Mutating a Minibinder Against YciH

The target was the stress response translation initiation inhibitor YciH from a Planctomycetota bacterium.

Target sequence: MGIVWDSESGQACPLCRRPVKSCRCVRTPVQPDTDGIVRLRIEKGGRKGKTVTVVTGLPVDGLRDLVKALKKRCGTGGSVKDTQVEFQGDHRDVIRAELVQRGLIVRG

Starting binder sequence: SDEIDDLIQELNDVNAAAFNAQGELEKVPTERNKRKEDALDRLMERIKAVARAAKAGKIKDPEELARKVRSYRRELKRILNS

This is the structural model for those sequences.
């Protein structure tokens, strides 16, 4: 790991092997509590009391495609915000089923 | 059909953008922003109703649905710029 990162033009990411300047790897501040577990929770009180399903701990690899699939399964709006993905309404059962089918460990 | 399914996803994406914008507006609770939040609520309810109708097969003409998608996108921009 360190050898690959240090010995090339000094610019390759040790995780994704892309140039450091174009790397979108996990060194971003998102997902600081990633222990391999996806967590679901419900938030209320904001957005005029609407229920929001909040998902944290999603894998960075393939995130856009995963979120697209989750939006389709939920049939509603959703967005990626900072360190978490949010879906309007309570969709925990549907989201859990999709994530477990993909081999992810889910709590919530 | 695939075309209708794609348009339903476009509706969901417009709804998601409205929902995200509403969350940002709540962080700065001015009277103007509260009016925008209310307008976004009304837009989102209309989008959801159309998406449900399309999913149930009640809207069969893809061009009719596409026109609604374009109209809701314009309305979203109008609300946010108001």
């Amino acid at each position: 790991m360190g050898i690959v990162w240090d010995s090339e033009s000094g610019q390759a990411c040790p995780l994704c092997r892309r140039p450091v300047k174009s790397c979108r790897c996990v060194r971003t501040p998102v997902q600081p509590d990633t222990d391999g577990i996806v967590r679901l929770r419900i938030e209320k009180g904001g957005r005029k009391g609407k229920t929001v399903t909040v998902v944290t701990g999603l894998p960075v690899d393939g995130l856009r495609d995963l979120v697209k699939a989750l939006k389709k399964r939920c049939g509603t709006g959703g967005s990626v915000k900072d360190t978490q993905v949010e879906f309007q309404g309570d969709h925990r059962d549907v989201i859990r089923a999709e994530l477990v089918q993909r081999g992810l460990i889910v709590r919530g | 059909s695939d075309e209708i399914d794609d348009l339903i996803q476009e509706l969901n994406d417009v709804n998601a953008a409205a929902f995200n914008a509403q969350g940002e507006l709540e962080k700065v609770p001015t009277e103007r922003n509260k009016r925008k939040e209310d307008a976004l609520d009304r837009l989102m309810e209309r989008i959801k109703a159309v998406a449900r109708a399309a999913k149930a097969g009640k809207i069969k003409d893809p061009e009719e649905l596409a026109r609604k998608v374009r109209s809701y996108r314009r309305e979203l921009k109008r609300i946010l710029n108001s």

All structures and binding outcomes described here are computed predictions, and none was measured in an assay.

1. The first candidate changed the binder's aspartate 13 to lysine and phenylalanine 19 to tyrosine, both in its first helix, and was predicted to bind worse than its parent, the starting design. One mutation reversed a charge and the other added a hydroxyl to an aromatic ring. Neither design could be placed reliably on the target, so no contacts explained the loss.

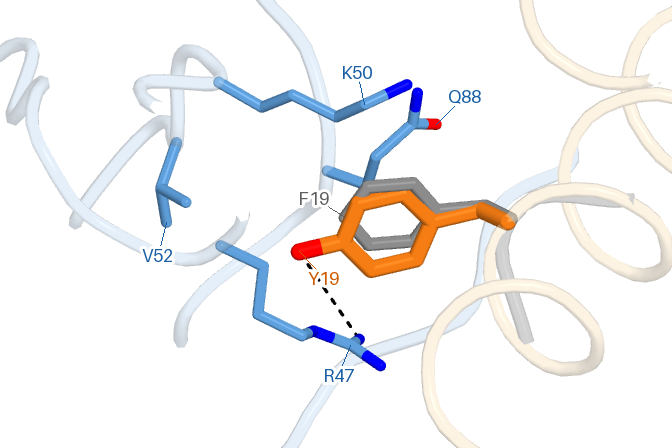
Phenylalanine 19 (gray, from the old binder laid onto the new pose) to tyrosine (orange), with target Arg47, Lys50, Val52 and Gln88 in blue. In every panel, a dashed line is a polar contact in that particular model; the discussion ignores those that don't recur across predictions.

2. Mutating phenylalanine 19 to tryptophan, together with lysine 34 to arginine in the second helix, gave a predicted loss. The ring at position 19 grew, while position 34 kept its positive charge. The binding mode remained uncertain, and the two effects could not be separated.

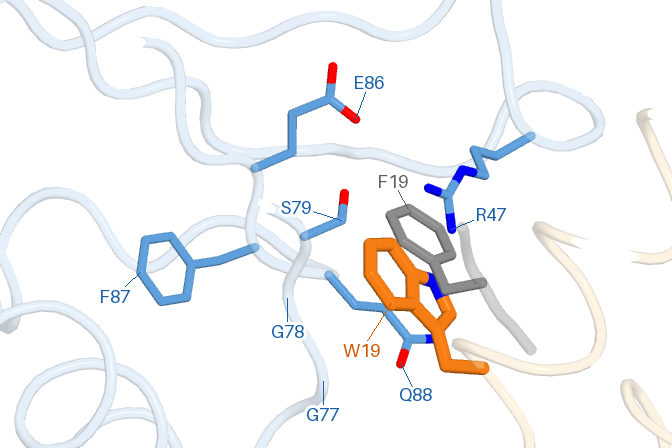
Phenylalanine 19 to tryptophan, with target Arg47, Gly77, Gly78, Ser79, Glu86, Phe87 and Gln88.

3. With phenylalanine 19 to valine as its only mutation, the next candidate was predicted to bind worse. Valine offers less nonpolar surface, and its branching near the backbone suits a helix poorly. Either might have mattered, but there was no dependable model of the complex to consult.

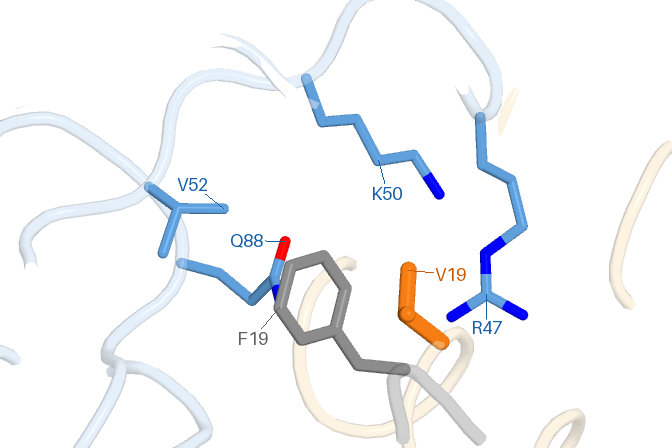
Phenylalanine 19 to valine, with target Arg47, Lys50, Val52 and Gln88.

4. Phenylalanine 19 to isoleucine produced a predicted loss. Isoleucine is a carbon larger than valine but is similarly branched and has no flat ring. Again the binder found no settled position, and the parent was kept.

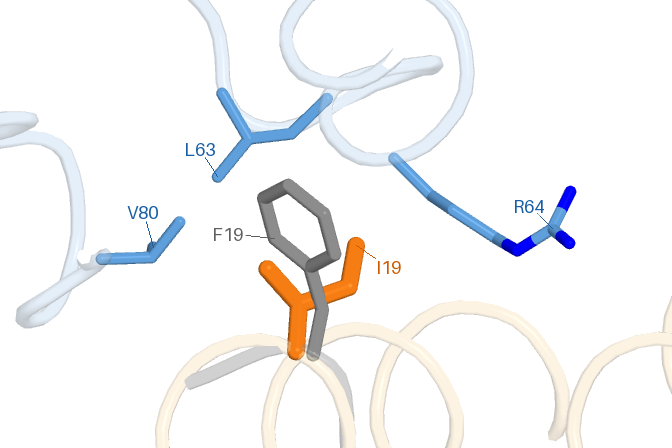
Phenylalanine 19 to isoleucine, with the old binder laid onto the new pose and target Leu63, Arg64 and Val80 drawn.

5. Changing asparagine 12 to histidine, in the first helix, left predicted binding about the same. One polar side chain replaced another without giving the binder a well-defined site, and the mutation was not carried forward.

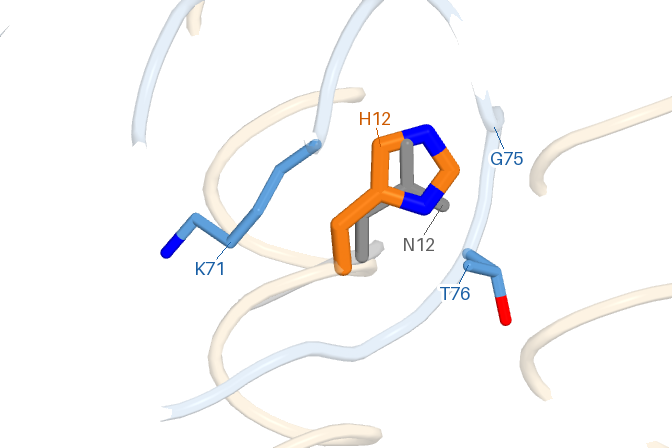
Asparagine 12 to histidine, with target Lys71, Gly75 and Thr76.

6. A candidate combining phenylalanine 19 to methionine with methionine 44 to arginine, in the second helix, was predicted to bind worse. It traded a rigid ring for a flexible chain and a nonpolar residue for a charged one. With its placement unresolved, the cause was unclear, although every candidate so far that lacked Phe19 had fallen behind the parent.

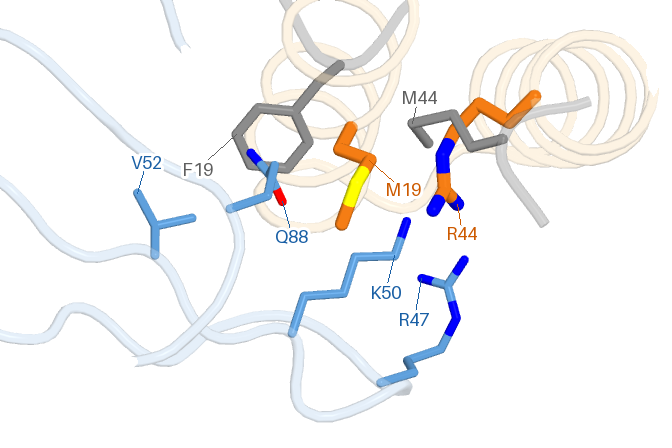
Phenylalanine 19 to methionine and methionine 44 to arginine, with target Arg47, Lys50, Val52 and Gln88.

7. Glutamine 9 to leucine and alanine 16 to phenylalanine, both in the first helix, together gave a large predicted gain. For the first time, the binder took up a well-defined position. Leu9 lay against Lys68, Lys71 and Lys72 on a target helix, where the carbon chains of the lysines could supply nonpolar contact. Phe16 rested on the target's loop residue Gly77 and strand residues Val52, Gly78, Ser79, Glu86, Phe87 and Gln88. Because glycines have no side chains, they probably left room for a flat ring that covered surface alanine could not reach. The credit could not be divided between the mutations, and both passed into the new parent.

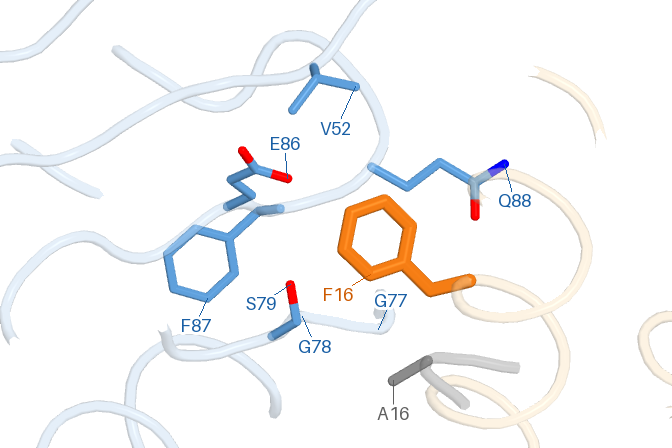
Alanine 16 to phenylalanine, with target Val52, Gly77, Gly78, Ser79, Glu86, Phe87 and Gln88.

8. The candidate carrying leucine 9 to aspartate and phenylalanine 19 to alanine was predicted to bind far worse. Of the three target lysines that Leu9 had touched, Asp9 reached only Lys72, with which both it and the binder's Asp6 formed salt bridges. Phe19 had covered target Lys50, Val52 and Gln88, whereas Ala19 only grazed Lys50 and Gln88. Exposed charge pairs apparently could not make up for the combined loss of nonpolar packing.

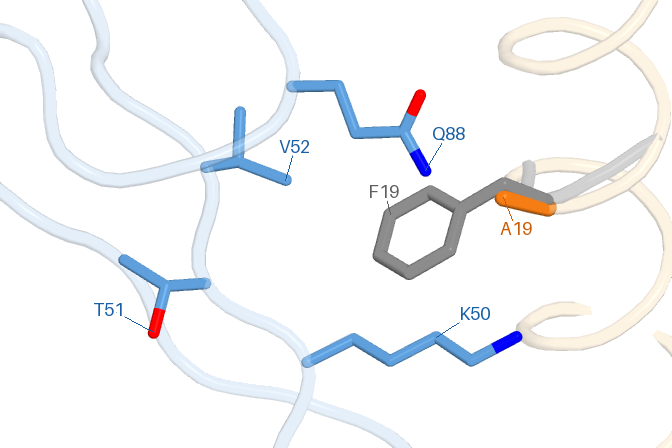
Phenylalanine 19 to alanine, with target Lys50, Thr51, Val52 and Gln88.

9. A large predicted loss followed the single mutation of phenylalanine 16 to glutamine. Gln16 stayed against target Gly77 and Gly78 and hydrogen bonded to Gln88, but gave up the rest of the ring's packing. The binder's Asp13 also lost its hydrogen bond to the backbone of target Gly78. Elsewhere, binder Glu26 gained contact with target Arg47, and binder Asp41 paired with target Lys50, without making up the difference. This candidate isolated Phe16 as important, probably for the breadth of surface it covered.

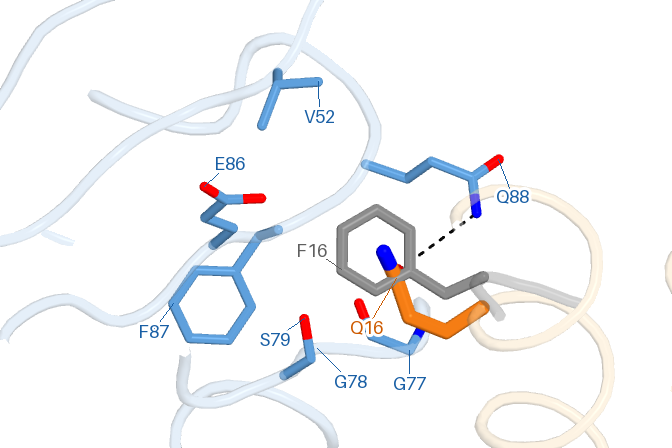
Phenylalanine 16 to glutamine, with target Val52, Gly77, Gly78, Ser79, Glu86, Phe87 and Gln88.

10. Phenylalanine 16 to methionine was predicted to bind worse, though by less than the glutamine candidate. Met16 kept contact with target Gly77, Gly78, Ser79 and Glu86 but missed Val52, Phe87 and Gln88, and the hydrogen bond from binder Asp13 was again absent. New contacts from the binder's Glu26 and Asp38 to the target's Arg47 and Lys48 did not compensate. A flexible nonpolar chain seemed to be only a partial substitute for the ring.

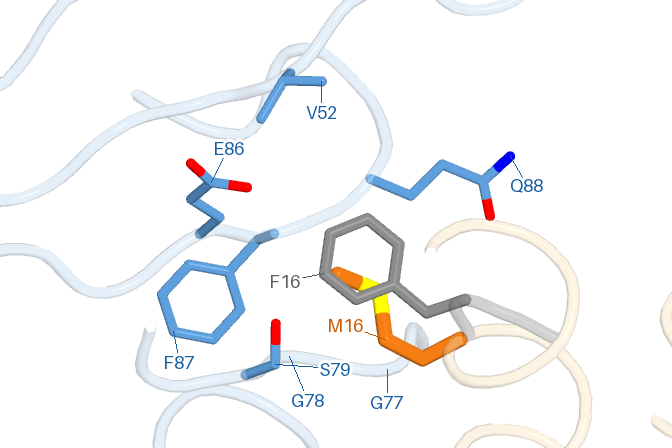
Phenylalanine 16 to methionine, with target Val52, Gly77, Gly78, Ser79, Glu86, Phe87 and Gln88.

11. When phenylalanine 16 was changed to arginine, the candidate was predicted to bind far worse. It no longer had a reliable position on the target at all. A long, charged side chain is costly to remove from water, and was probably ill suited to the close fit against the target's glycines, even with its Glu86 nearby.

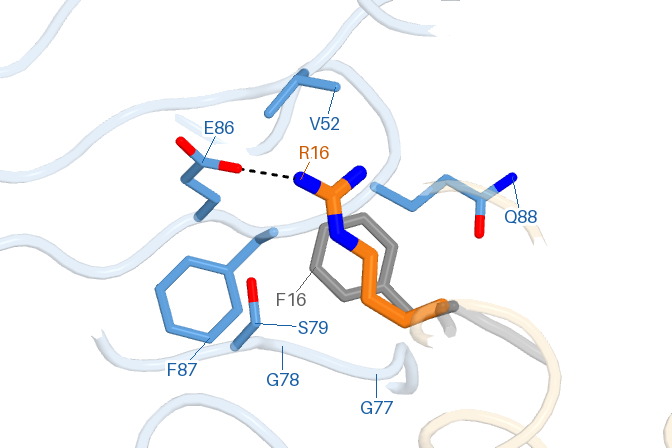
Phenylalanine 16 to arginine, with target Val52, Gly77, Gly78, Ser79, Glu86, Phe87 and Gln88.

12. Glutamate 37 to methionine, in the second helix, made no appreciable difference to predicted binding. Glu37 had only brushed target Lys48, and Met37 made no lasting contact. Little interface was at stake, and the parent was retained.

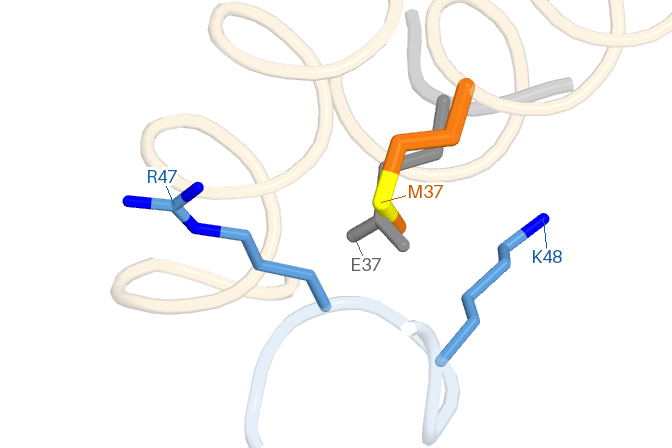
Glutamate 37 to methionine, with target Arg47 and Lys48.

13. Pairing phenylalanine 16 to glutamine with phenylalanine 19 to glutamate brought a large predicted loss. Both rings that had met target Val52 and Gln88 were replaced by polar groups, and the binding mode became uncertain. Gln16 alone had already been very costly, so the share due to Glu19 was unknown, but its potential to pair with target Lys50 provided no rescue.

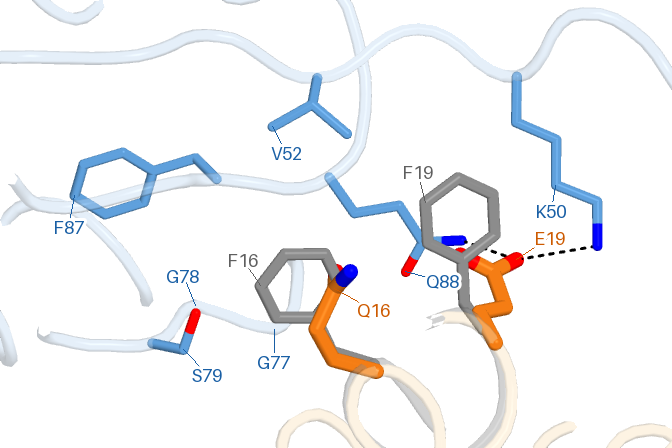
Phenylalanine 16 to glutamine and phenylalanine 19 to glutamate, with target Lys50, Val52, Gly77, Gly78, Ser79, Phe87 and Gln88.

14. The candidate with glutamate 37 to alanine was predicted to bind better and became the parent. Ala37 gave up the glancing contact with target Lys48 and made no steady contact of its own. However, the binder's Glu26 now lay against target Arg47 and formed salt bridges with Arg47 and Lys50. Methionine had removed the same charge without benefit, so alanine's small size or strong preference for helices may have helped the binder settle against this basic loop.

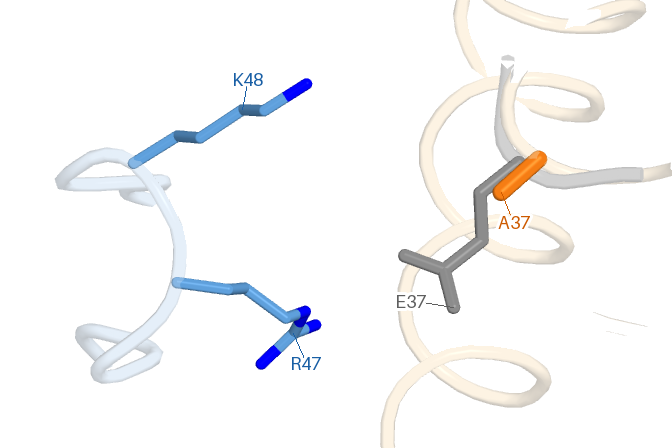
Glutamate 37 to alanine, with target Arg47 and Lys48.

15. Alanine 17 to leucine, in the first helix, resulted in a predicted loss. Neither residue stayed in contact with the target, yet the neighboring Phe16 lost its packing on target Val52 and Phe87, and binder Glu26 lost its salt bridge to target Lys50. In this parent, the added bulk may have shifted how the helix sat.

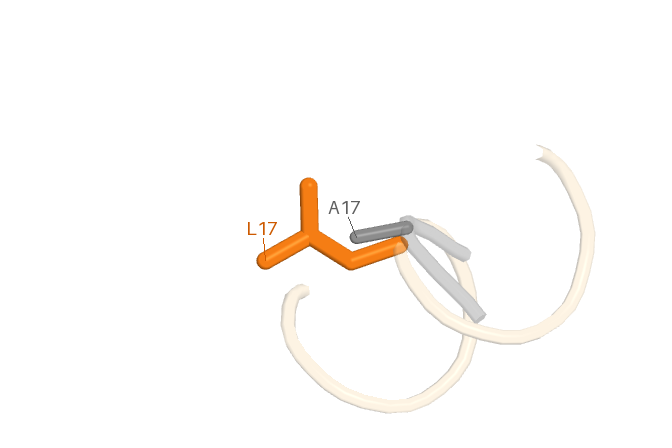
Alanine 17 to leucine, with no target residue close enough to be drawn.

16. With phenylalanine 16 to histidine and glutamine 22 to isoleucine, both in the first helix, the candidate was predicted to bind far worse. His16 touched target Gly77, Gly78 and Ser79 and hydrogen bonded to Ser79, but missed Val52, Glu86, Phe87 and Gln88. Ile22 leaned on target Arg47, giving up Gln22's hydrogen bond to Lys50. That target lysine gained a salt bridge with binder Asp41, but also came close to the like charge of the binder's Lys48. The binder's Asp6, Asp13 and Glu26 lost their respective links to target Lys68, Gly78 and Arg47. The mutations could not be judged separately, though the result fitted a preference for broad nonpolar contact at position 16.

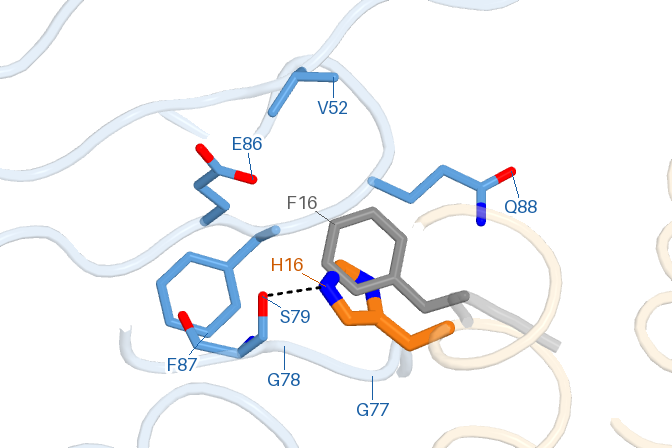
Phenylalanine 16 to histidine, with target Val52, Gly77, Gly78, Ser79, Glu86, Phe87 and Gln88.

17. Leucine 76 to isoleucine, in the third helix, gave a predicted gain and was carried forward. Position 76 had no persistent contact with the target before or after. The binder's Gln22 gained packing on target Arg47 and its Glu26 on target Gly46, while its Asp41 lost a salt bridge to target Lys48. Altered packing among the binder's helices might have been responsible, but the contacts did not establish a cause.

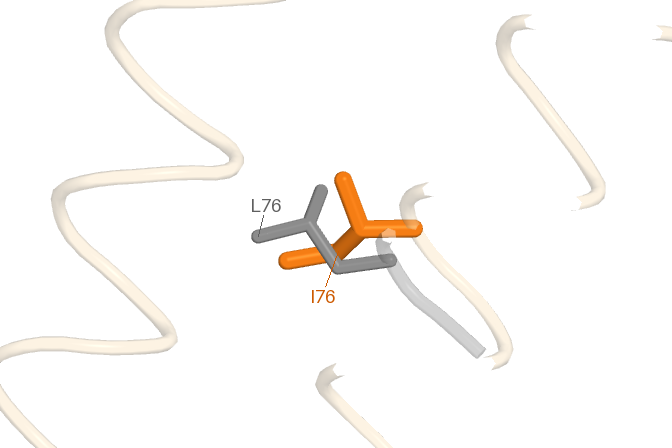
Leucine 76 to isoleucine, with no target residue close enough to be drawn.

18. Mutation of valine 14 to leucine, in the first helix, yielded a candidate predicted to bind worse. Neither side chain engaged the target steadily, so the contacts offered no explanation. The larger residue may have fitted less well within the binder itself.

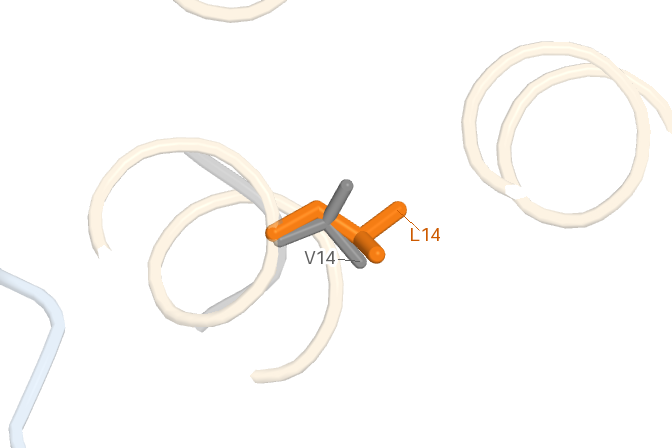
Valine 14 to leucine, with no target residue close enough to be drawn.

19. Alanine 17 to leucine, now made in the parent carrying Ile76, left predicted binding essentially unchanged and was not kept. Leu17 again made no lasting contact with the target. Its earlier cost may have depended on the parent or reflected variation between predictions, and in neither case did it offer a benefit.

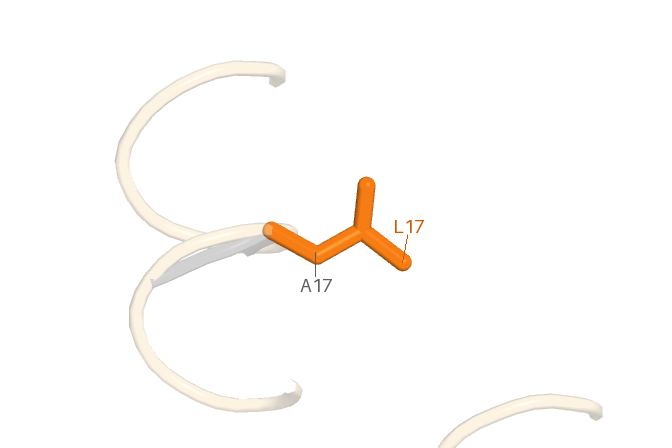
Alanine 17 to leucine in the parent carrying Ile76, with no target residue close enough to be drawn.

The best design overall was candidate 17, which carried glutamine 9 to leucine, alanine 16 to phenylalanine, glutamate 37 to alanine and leucine 76 to isoleucine. It was predicted to bind far better than the starting design, with a confidently modelled interface.

Final binder sequence: SDEIDDLILELNDVNFAAFNAQGELEKVPTERNKRKADALDRLMERIKAVARAAKAGKIKDPEELARKVRSYRREIKRILNS

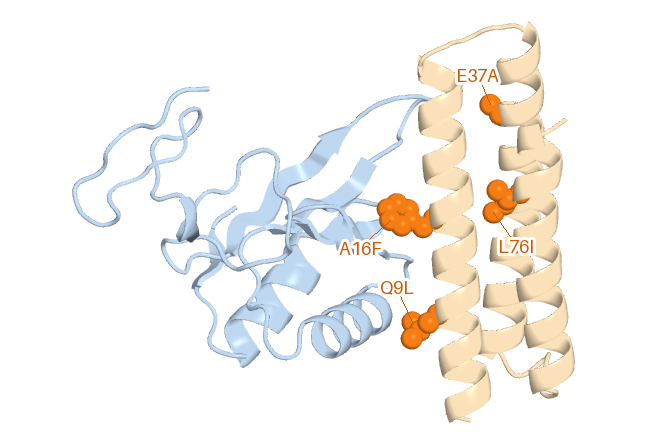
The whole final complex, with the target in pale blue, the binder in pale orange and the side chains that differ from the start as orange spheres.

For this target, the predictions favored a binder that laid nonpolar side chains along one face of its first helix. The clearest requirement was a broad, nonpolar ring at position 16, where phenylalanine covered the target's Val52, Gly77, Gly78, Glu86, Phe87 and Gln88. Phe19 extended that patch over target Lys50, Val52 and Gln88, and no candidate that replaced it matched its parent. Leu9 lay across target Lys68, Lys71 and Lys72, although its contribution was never tested alone.

Acidic and polar residues surrounded this patch in the final model. The binder's Asp6 paired with target Lys68, and its Asp13 with target Lys71 and the Gly78 backbone. Binder Asn12 rested on target Thr76, while Asn15 and Gln22 hydrogen bonded to target Gln88 and Lys50, respectively. The binder's Glu26, Asp38 and Asp41 all formed salt bridges with target Arg47. Away from direct contact, the predictions favored alanine at binder position 37 and isoleucine at 76, while extra bulk at 14 or 17 brought no gain. Above all, they argued against putting a flexible, polar or charged residue at position 16, shrinking Phe19, or trading nonpolar packing for an added hydrogen bond or salt bridge.